Client: What is the starting design, and how does it sit on its target?

Consultant: It is an 83-residue minibinder against a C-type lectin domain-containing protein from Bifurcata. All structures and outcomes here are computed, not measured.

Target sequence: MYCNNRPICTNNTHTHNTHTISILPAVLPSPSTPTECCPDGWIGYQRKCYYFSDSDRNWTSSQNYCASFDASLVVIDSEEEMSFLRRYKGAADHWIGLQRMNDQEPWKWINGTIFNNWFEIRGGGESAYINHEGVASSSGHREEPWICSKPVHKSERTVDN

Starting design: SIMEEVAKAVLEILGMDKGVELLEFKKIGKRYIRKFKYEGKIYKLVLVPNSKEDYIEVAAFLFDAKNNDLLALLDVVVSPKKQ

The binder's fifth strand pairs backbone to backbone with the target's Thr20, Ser22 and Leu24, while its first helix lies against His14, His16, His19 and Ile21. Binder residues Arg31, Val46, Val48, Phe61 and Phe63 surround the target's Tyr88, and Asp75 forms a salt bridge with the target's Arg87. A binder loop carrying Asn68 and Leu70 hydrogen-bonds to the target's Gly44.

Client: What happens if the binder's alanine 9 goes to lysine and alanine 72 to glutamine?

Consultant: Predicted affinity is about the same, so the starting design remains the running best. In the helix, Lys9 gives up alanine's contact with the target's His14. Gln72, on the fifth strand, only grazes the target, as alanine did.

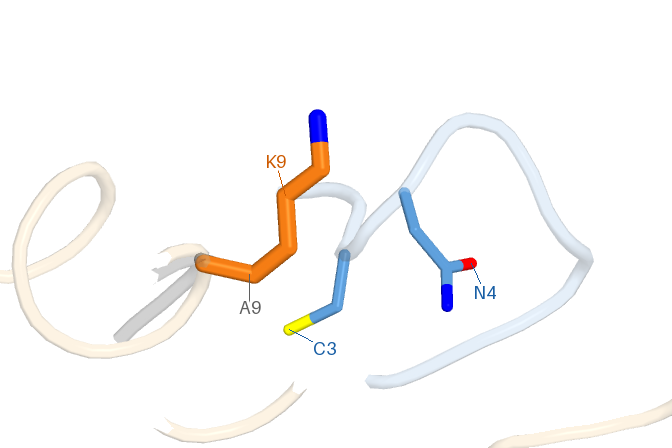
Alanine 9 to lysine near target Cys3 and Asn4, with the old side chain gray, the new one orange and target residues blue. Throughout, dashed lines are the polar contacts of just the one model drawn; the text goes by what most predictions agree on, which may be fewer bonds.

Client: And alanine 72 to tyrosine with lysine 81 to serine?

Consultant: Predicted binding hardly moves, and neither is kept. Tyr72 reaches the target's Pro7 and Leu28. Ser81 trades some of lysine's packing for hydrogen bonds to the backbone of target His16 and His19. Extra contacts need not bring a net gain.

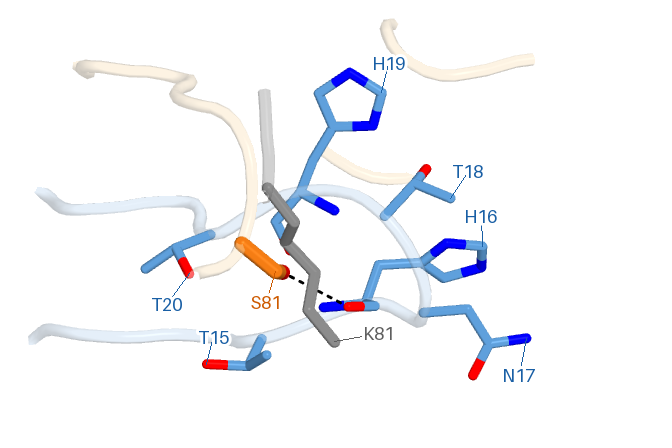
Lysine 81 to serine beside target residues Thr15 through Thr20.

Client: What about valine 48 to glycine, phenylalanine 63 to histidine and valine 78 to isoleucine?

Consultant: Predicted affinity falls sharply, and the mutant has no reliable modelled pose. Val48 and Phe63 both covered the target's Tyr88, and Val78 touched its His19. Stripping nonpolar surface from around Tyr88 is a plausible cause, though the mutations cannot be separated.

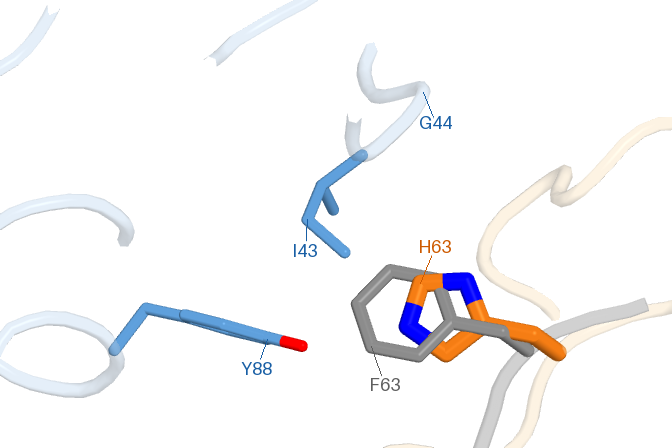
Phenylalanine 63 to histidine with target Ile43, Gly44 and Tyr88.

Client: Aspartate 69 to phenylalanine, together with serine 79 to arginine?

Consultant: Predicted binding is stronger, and this mutant becomes the running best. Asp69 only skimmed the target from the loop, whereas Phe69 lies against its Leu28, Ser30, Tyr45 and Phe84 and bonds to the Gly44 backbone. Arg79 keeps serine's backbone bond to target Thr20. Burying a ring among largely nonpolar neighbors may help, but neither mutation appears alone.

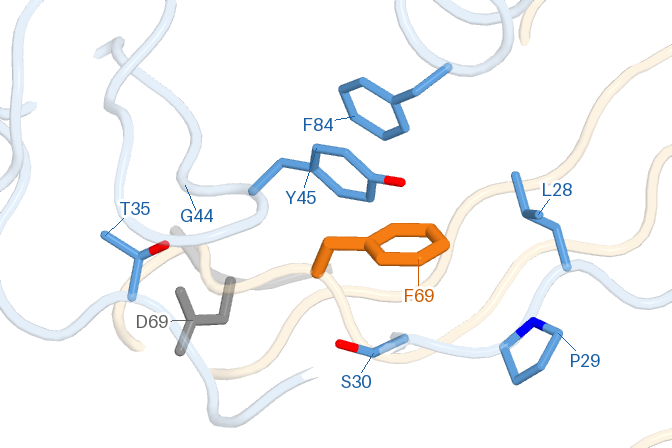
Aspartate 69 to phenylalanine among target Leu28, Ser30, Gly44, Tyr45 and Phe84.

Client: From there, phenylalanine 63 to tyrosine and leucine 71 to isoleucine?

Consultant: There is a large fall in predicted affinity. Tyr63 still touches the target's Ile43 and Tyr88 and adds a hydrogen bond to its Gly44 backbone, while Ile71 settles against Val27. However, the binder's Phe69 loses its hold on Gly44 and Phe84, so the new hydroxyl may be disturbing the loop.

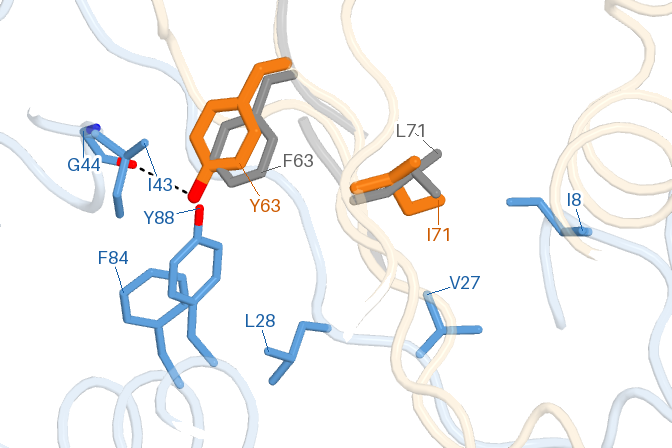
Phenylalanine 63 to tyrosine and leucine 71 to isoleucine, with target Val27, Ile43, Gly44 and Tyr88.

Client: How about asparagine 50 to valine, asparagine 67 to threonine and phenylalanine 69 to asparagine?

Consultant: Predicted affinity rises, making this the running best, with Arg79 carried along. Val50, on the third strand, meets the target's Gly90, where asparagine made little contact. Thr67 moves from target residues Trp42 to Gly44 over to Cys37 and Cys38. Asn69 exchanges ring packing for hydrogen bonds to target Ser32 and the Glu36 backbone. The binder's unchanged Asn68 now bonds to Cys38, Asp40 and Gly44. The loop seems to find a better polar fit, though Val50 may contribute too.

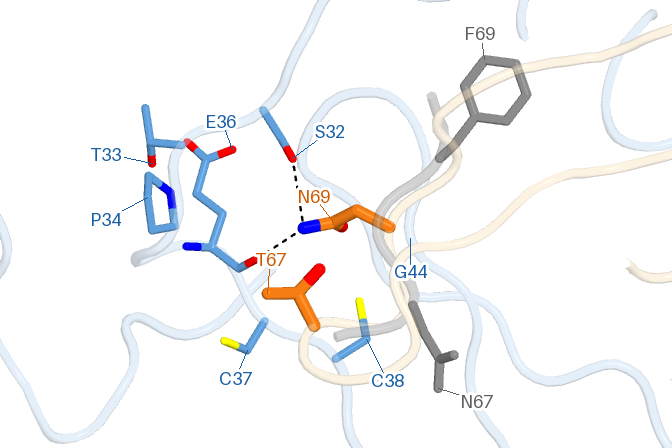
Phenylalanine 69 to asparagine and asparagine 67 to threonine, with target Ser32, Glu36, Cys37 and Cys38.

Client: What do glutamate 5 to glutamine, valine 6 to glutamate and leucine 14 to lysine do?

Consultant: They make predicted binding weaker. The binder adopts a different pose, and none of these helix positions holds a steady contact. Glu5 had rested on the target's His16 and Val6 on Ile21, while Leu14 grazed Met1. A charge facing nonpolar Ile21 is one possible problem.

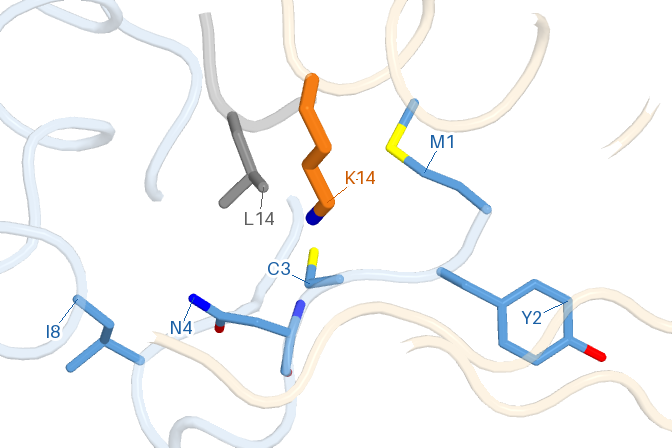
Leucine 14 to lysine near target Met1, Tyr2, Cys3, Asn4 and Ile8.

Client: And leucine 70 to isoleucine with valine 78 to glutamine?

Consultant: Predicted affinity falls. Ile70 keeps the target's Gly44, Tyr45 and Phe84 but misses Pro29, and Gln78 lets go of His19. The pose shifts, and the binder's Thr67 and Asn68 lose their bonds to target Cys38. Isoleucine's branching near the backbone may suit this loop poorly, but the glutamine could equally be responsible.

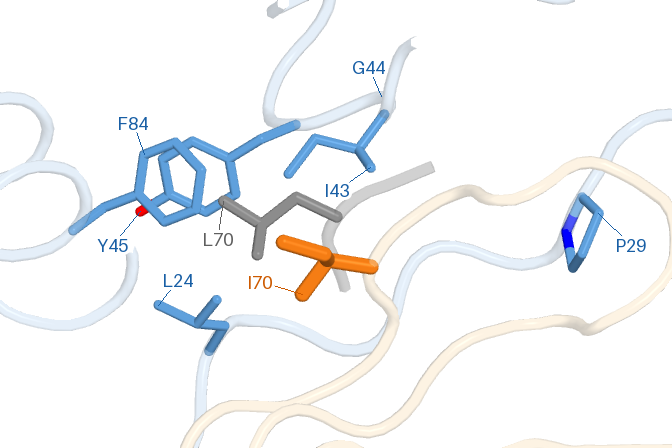
Leucine 70 to isoleucine among target Pro29, Gly44, Tyr45 and Phe84.

Client: Valine 6 to threonine plus phenylalanine 61 to tryptophan?

Consultant: Predicted binding is much weaker. Thr6 still meets the target's Ile21, and Trp61, on the fourth strand, retains Phe84, Arg87 and Tyr88. Yet the binder's Val50 parts from Gly90, and its Leu70 from Phe84. The bigger ring may be displacing its neighbors.

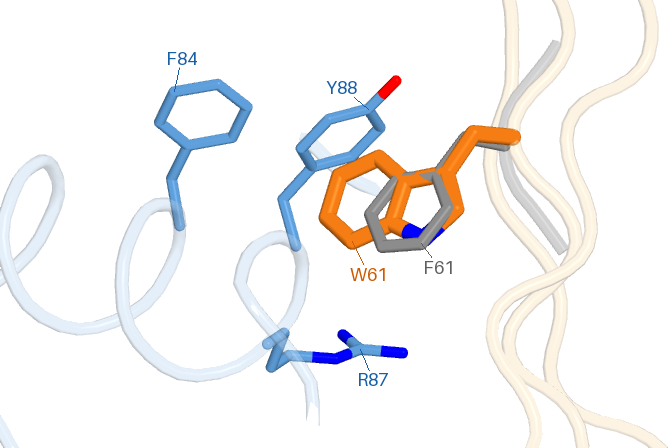
Phenylalanine 61 to tryptophan against target Phe84, Arg87 and Tyr88.

Client: What if phenylalanine 61 to tryptophan comes with glutamate 5 to lysine and alanine 9 to methionine?

Consultant: Again predicted affinity falls steeply. Lys5 only brushes the target's His16, while Met9 spans His14 and Ile21. Trp61 keeps phenylalanine's partners, but the binder's Leu70 once more loses target Phe84. That repetition with different companions points toward the tryptophan, without proving it.

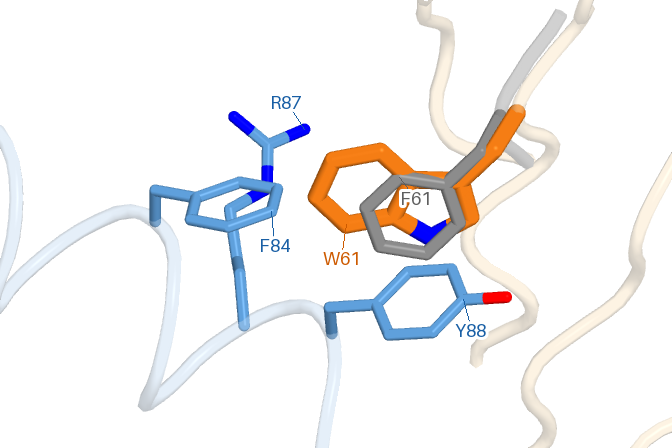
Phenylalanine 61 to tryptophan in this mutant, with target Phe84, Arg87 and Tyr88.

Client: How does a mutant fare with alanine 9 to leucine, asparagine 69 to phenylalanine and leucine 74 to phenylalanine?

Consultant: Predicted binding is essentially unchanged, so the running best stands. Leu9 adds the target's Ile21, and Phe74 adds Leu28. Phe69 replaces asparagine's hydrogen bonds with packing on target Glu36 to Cys38, Gly44, Tyr45 and Val152. Position 69 appears able to work through either chemistry.

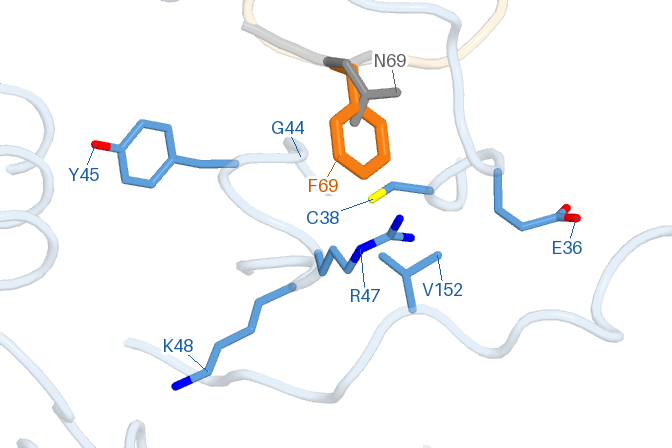
Asparagine 69 to phenylalanine with target Glu36, Cys38, Gly44, Tyr45 and Val152.

Client: Valine 10 to methionine and asparagine 68 to phenylalanine?

Consultant: This mutant has far weaker predicted binding. Met10 reaches from the helix onto the target's Ile23, which the binder's Leu74 no longer touches. Phe68 keeps the backbone bond to target Gly44, but a phenyl ring cannot reproduce asparagine's hydrogen bonds to Cys38 and Asp40, which may account for the drop.

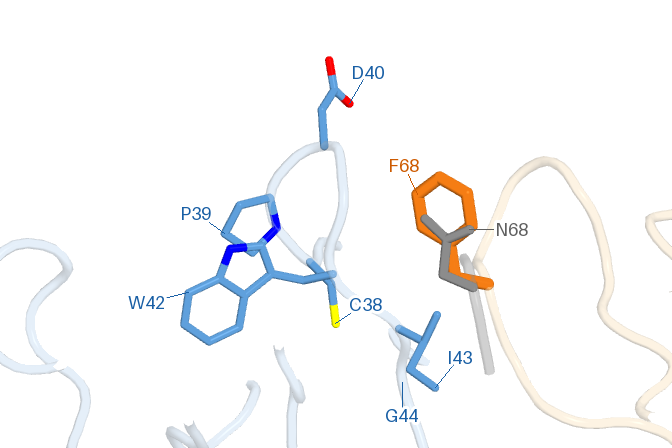
Asparagine 68 to phenylalanine near target Cys38, Asp40 and Gly44.

Client: What about valine 46 to phenylalanine, phenylalanine 63 to leucine and leucine 73 to tyrosine?

Consultant: Predicted affinity goes down. Phe46 stays on the target's Tyr88 and Tyr73 on Arg87, as their predecessors did. Leu63 holds Ile43 but no longer reaches Tyr88, so a ring at 46 may be no substitute for one at 63.

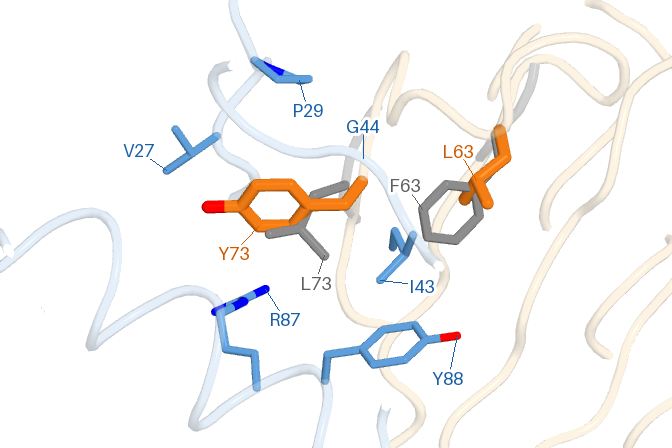
Leucine 73 to tyrosine and phenylalanine 63 to leucine, with target Ile43, Arg87 and Tyr88.

Client: And phenylalanine 61 to tyrosine, leucine 73 to phenylalanine and arginine 79 to methionine?

Consultant: Predicted binding weakens greatly. Tyr61 hydrogen-bonds to the backbone of target Arg87 and Tyr88 but leaves Phe84. Phe73 gains target Val27 to Pro29, and Met79 preserves the strand pairing. As with tryptophan, the binder's Val50 can lose target Gly90, suggesting little room for more than phenylalanine at 61.

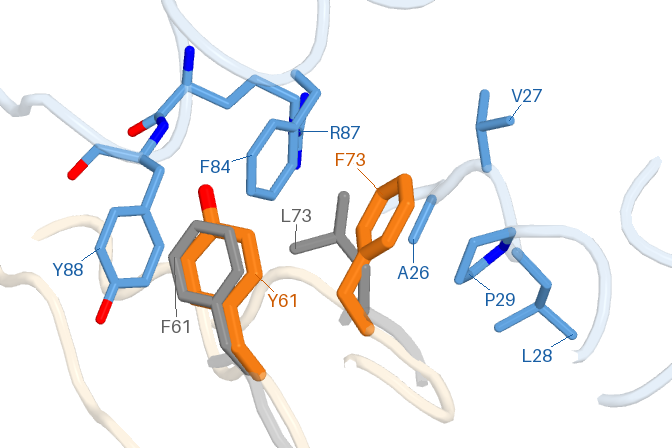
Leucine 73 to phenylalanine and phenylalanine 61 to tyrosine, with target Val27, Pro29, Phe84, Arg87 and Tyr88.

Client: Valine 6 to serine with asparagine 68 to aspartate?

Consultant: The fall in predicted affinity is large. Ser6 hardly reaches the target's Ile21. Asp68 keeps the Gly44 bond but loses those to target Cys38 and Asp40, and the binder's Thr67 also releases Cys38. Aspartate has asparagine's shape without its hydrogen-bond donor, and its charge probably repels Asp40.

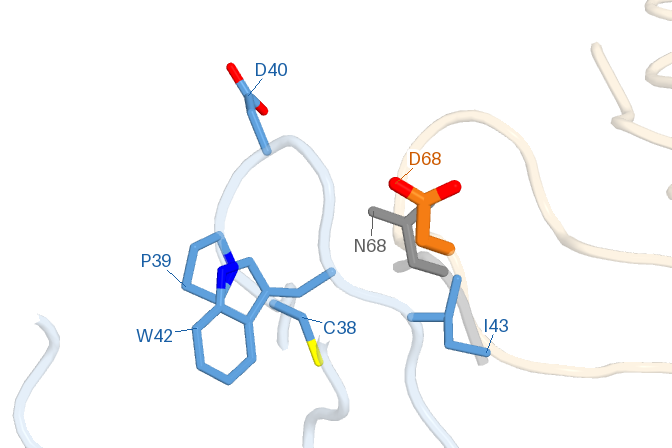
Asparagine 68 to aspartate near target Cys38, Pro39 and Asp40.

Client: What of valine 6 to isoleucine and lysine 81 to glutamine?

Consultant: Predicted affinity holds about level, and neither is carried forward. Ile6 stays nonpolar, though it only grazes the target's Ile21. Gln81 keeps most of lysine's packing and the backbone bond to target Thr18, so a positive charge seems unnecessary there.

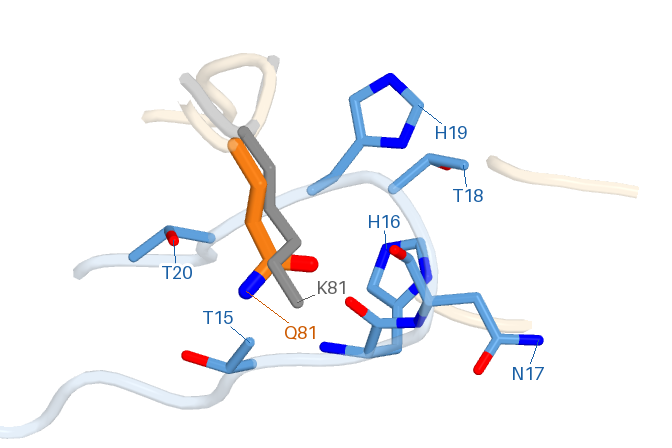
Lysine 81 to glutamine beside target Thr15, Thr18 and His19.

Client: And isoleucine 13 to phenylalanine, leucine 14 to phenylalanine and leucine 74 to isoleucine?

Consultant: Predicted binding is much as before. Phe13 swaps the target's Cys9 and His14 for Asn12 while keeping Ile23. Phe14 remains peripheral, and Ile74 touches target Ile23 and Ala26. This patch seems to accept several nonpolar shapes.

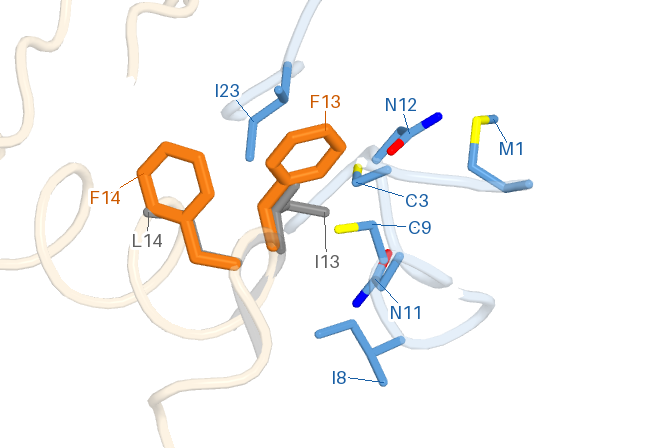
Isoleucine 13 and leucine 14 to phenylalanine, with target Ile8, Cys9, Asn12 and Ile23.

Client: Which design comes out best overall?

Consultant: The one carrying Val50, Thr67, Asn69 and Arg79. Its modelled interface is confident, and its predicted binding is far stronger than the starting design's.

Final design: SIMEEVAKAVLEILGMDKGVELLEFKKIGKRYIRKFKYEGKIYKLVLVPVSKEDYIEVAAFLFDAKTNNLLALLDVVVRPKKQ

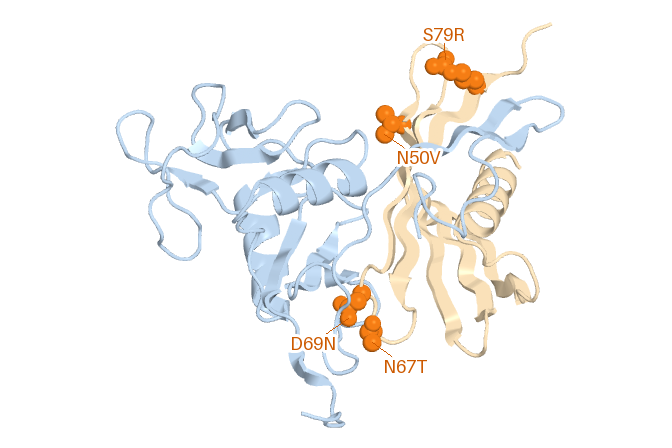
The whole final complex, with the target pale blue, the binder pale orange and side chains that differ from the start as orange spheres.

Client: So what does this target want from a binder?

Consultant: Mutations came in groups, so these are inferences. The predictions favor a close-fitting nonpolar cradle for the target's Phe84, Arg87 and Tyr88, with phenylalanine at binder positions 61 and 63, valine at 46, 48 and 50, and leucine at 70. They favor asparagine at 68, bonding to target Cys38 and Asp40, beside Thr67 and either asparagine or phenylalanine at 69.

The best design also retains the fifth strand's backbone pairing, Asp75's salt bridge to target Arg87, and a nonpolar residue at 6 facing target Ile21. Binder positions 9, 13, 72, 74 and 81 look more tolerant.

The predictions argue against larger or hydroxyl-bearing rings at 61, histidine, tyrosine or leucine at 63, an acid or a ring at 68, and polar residues at 6.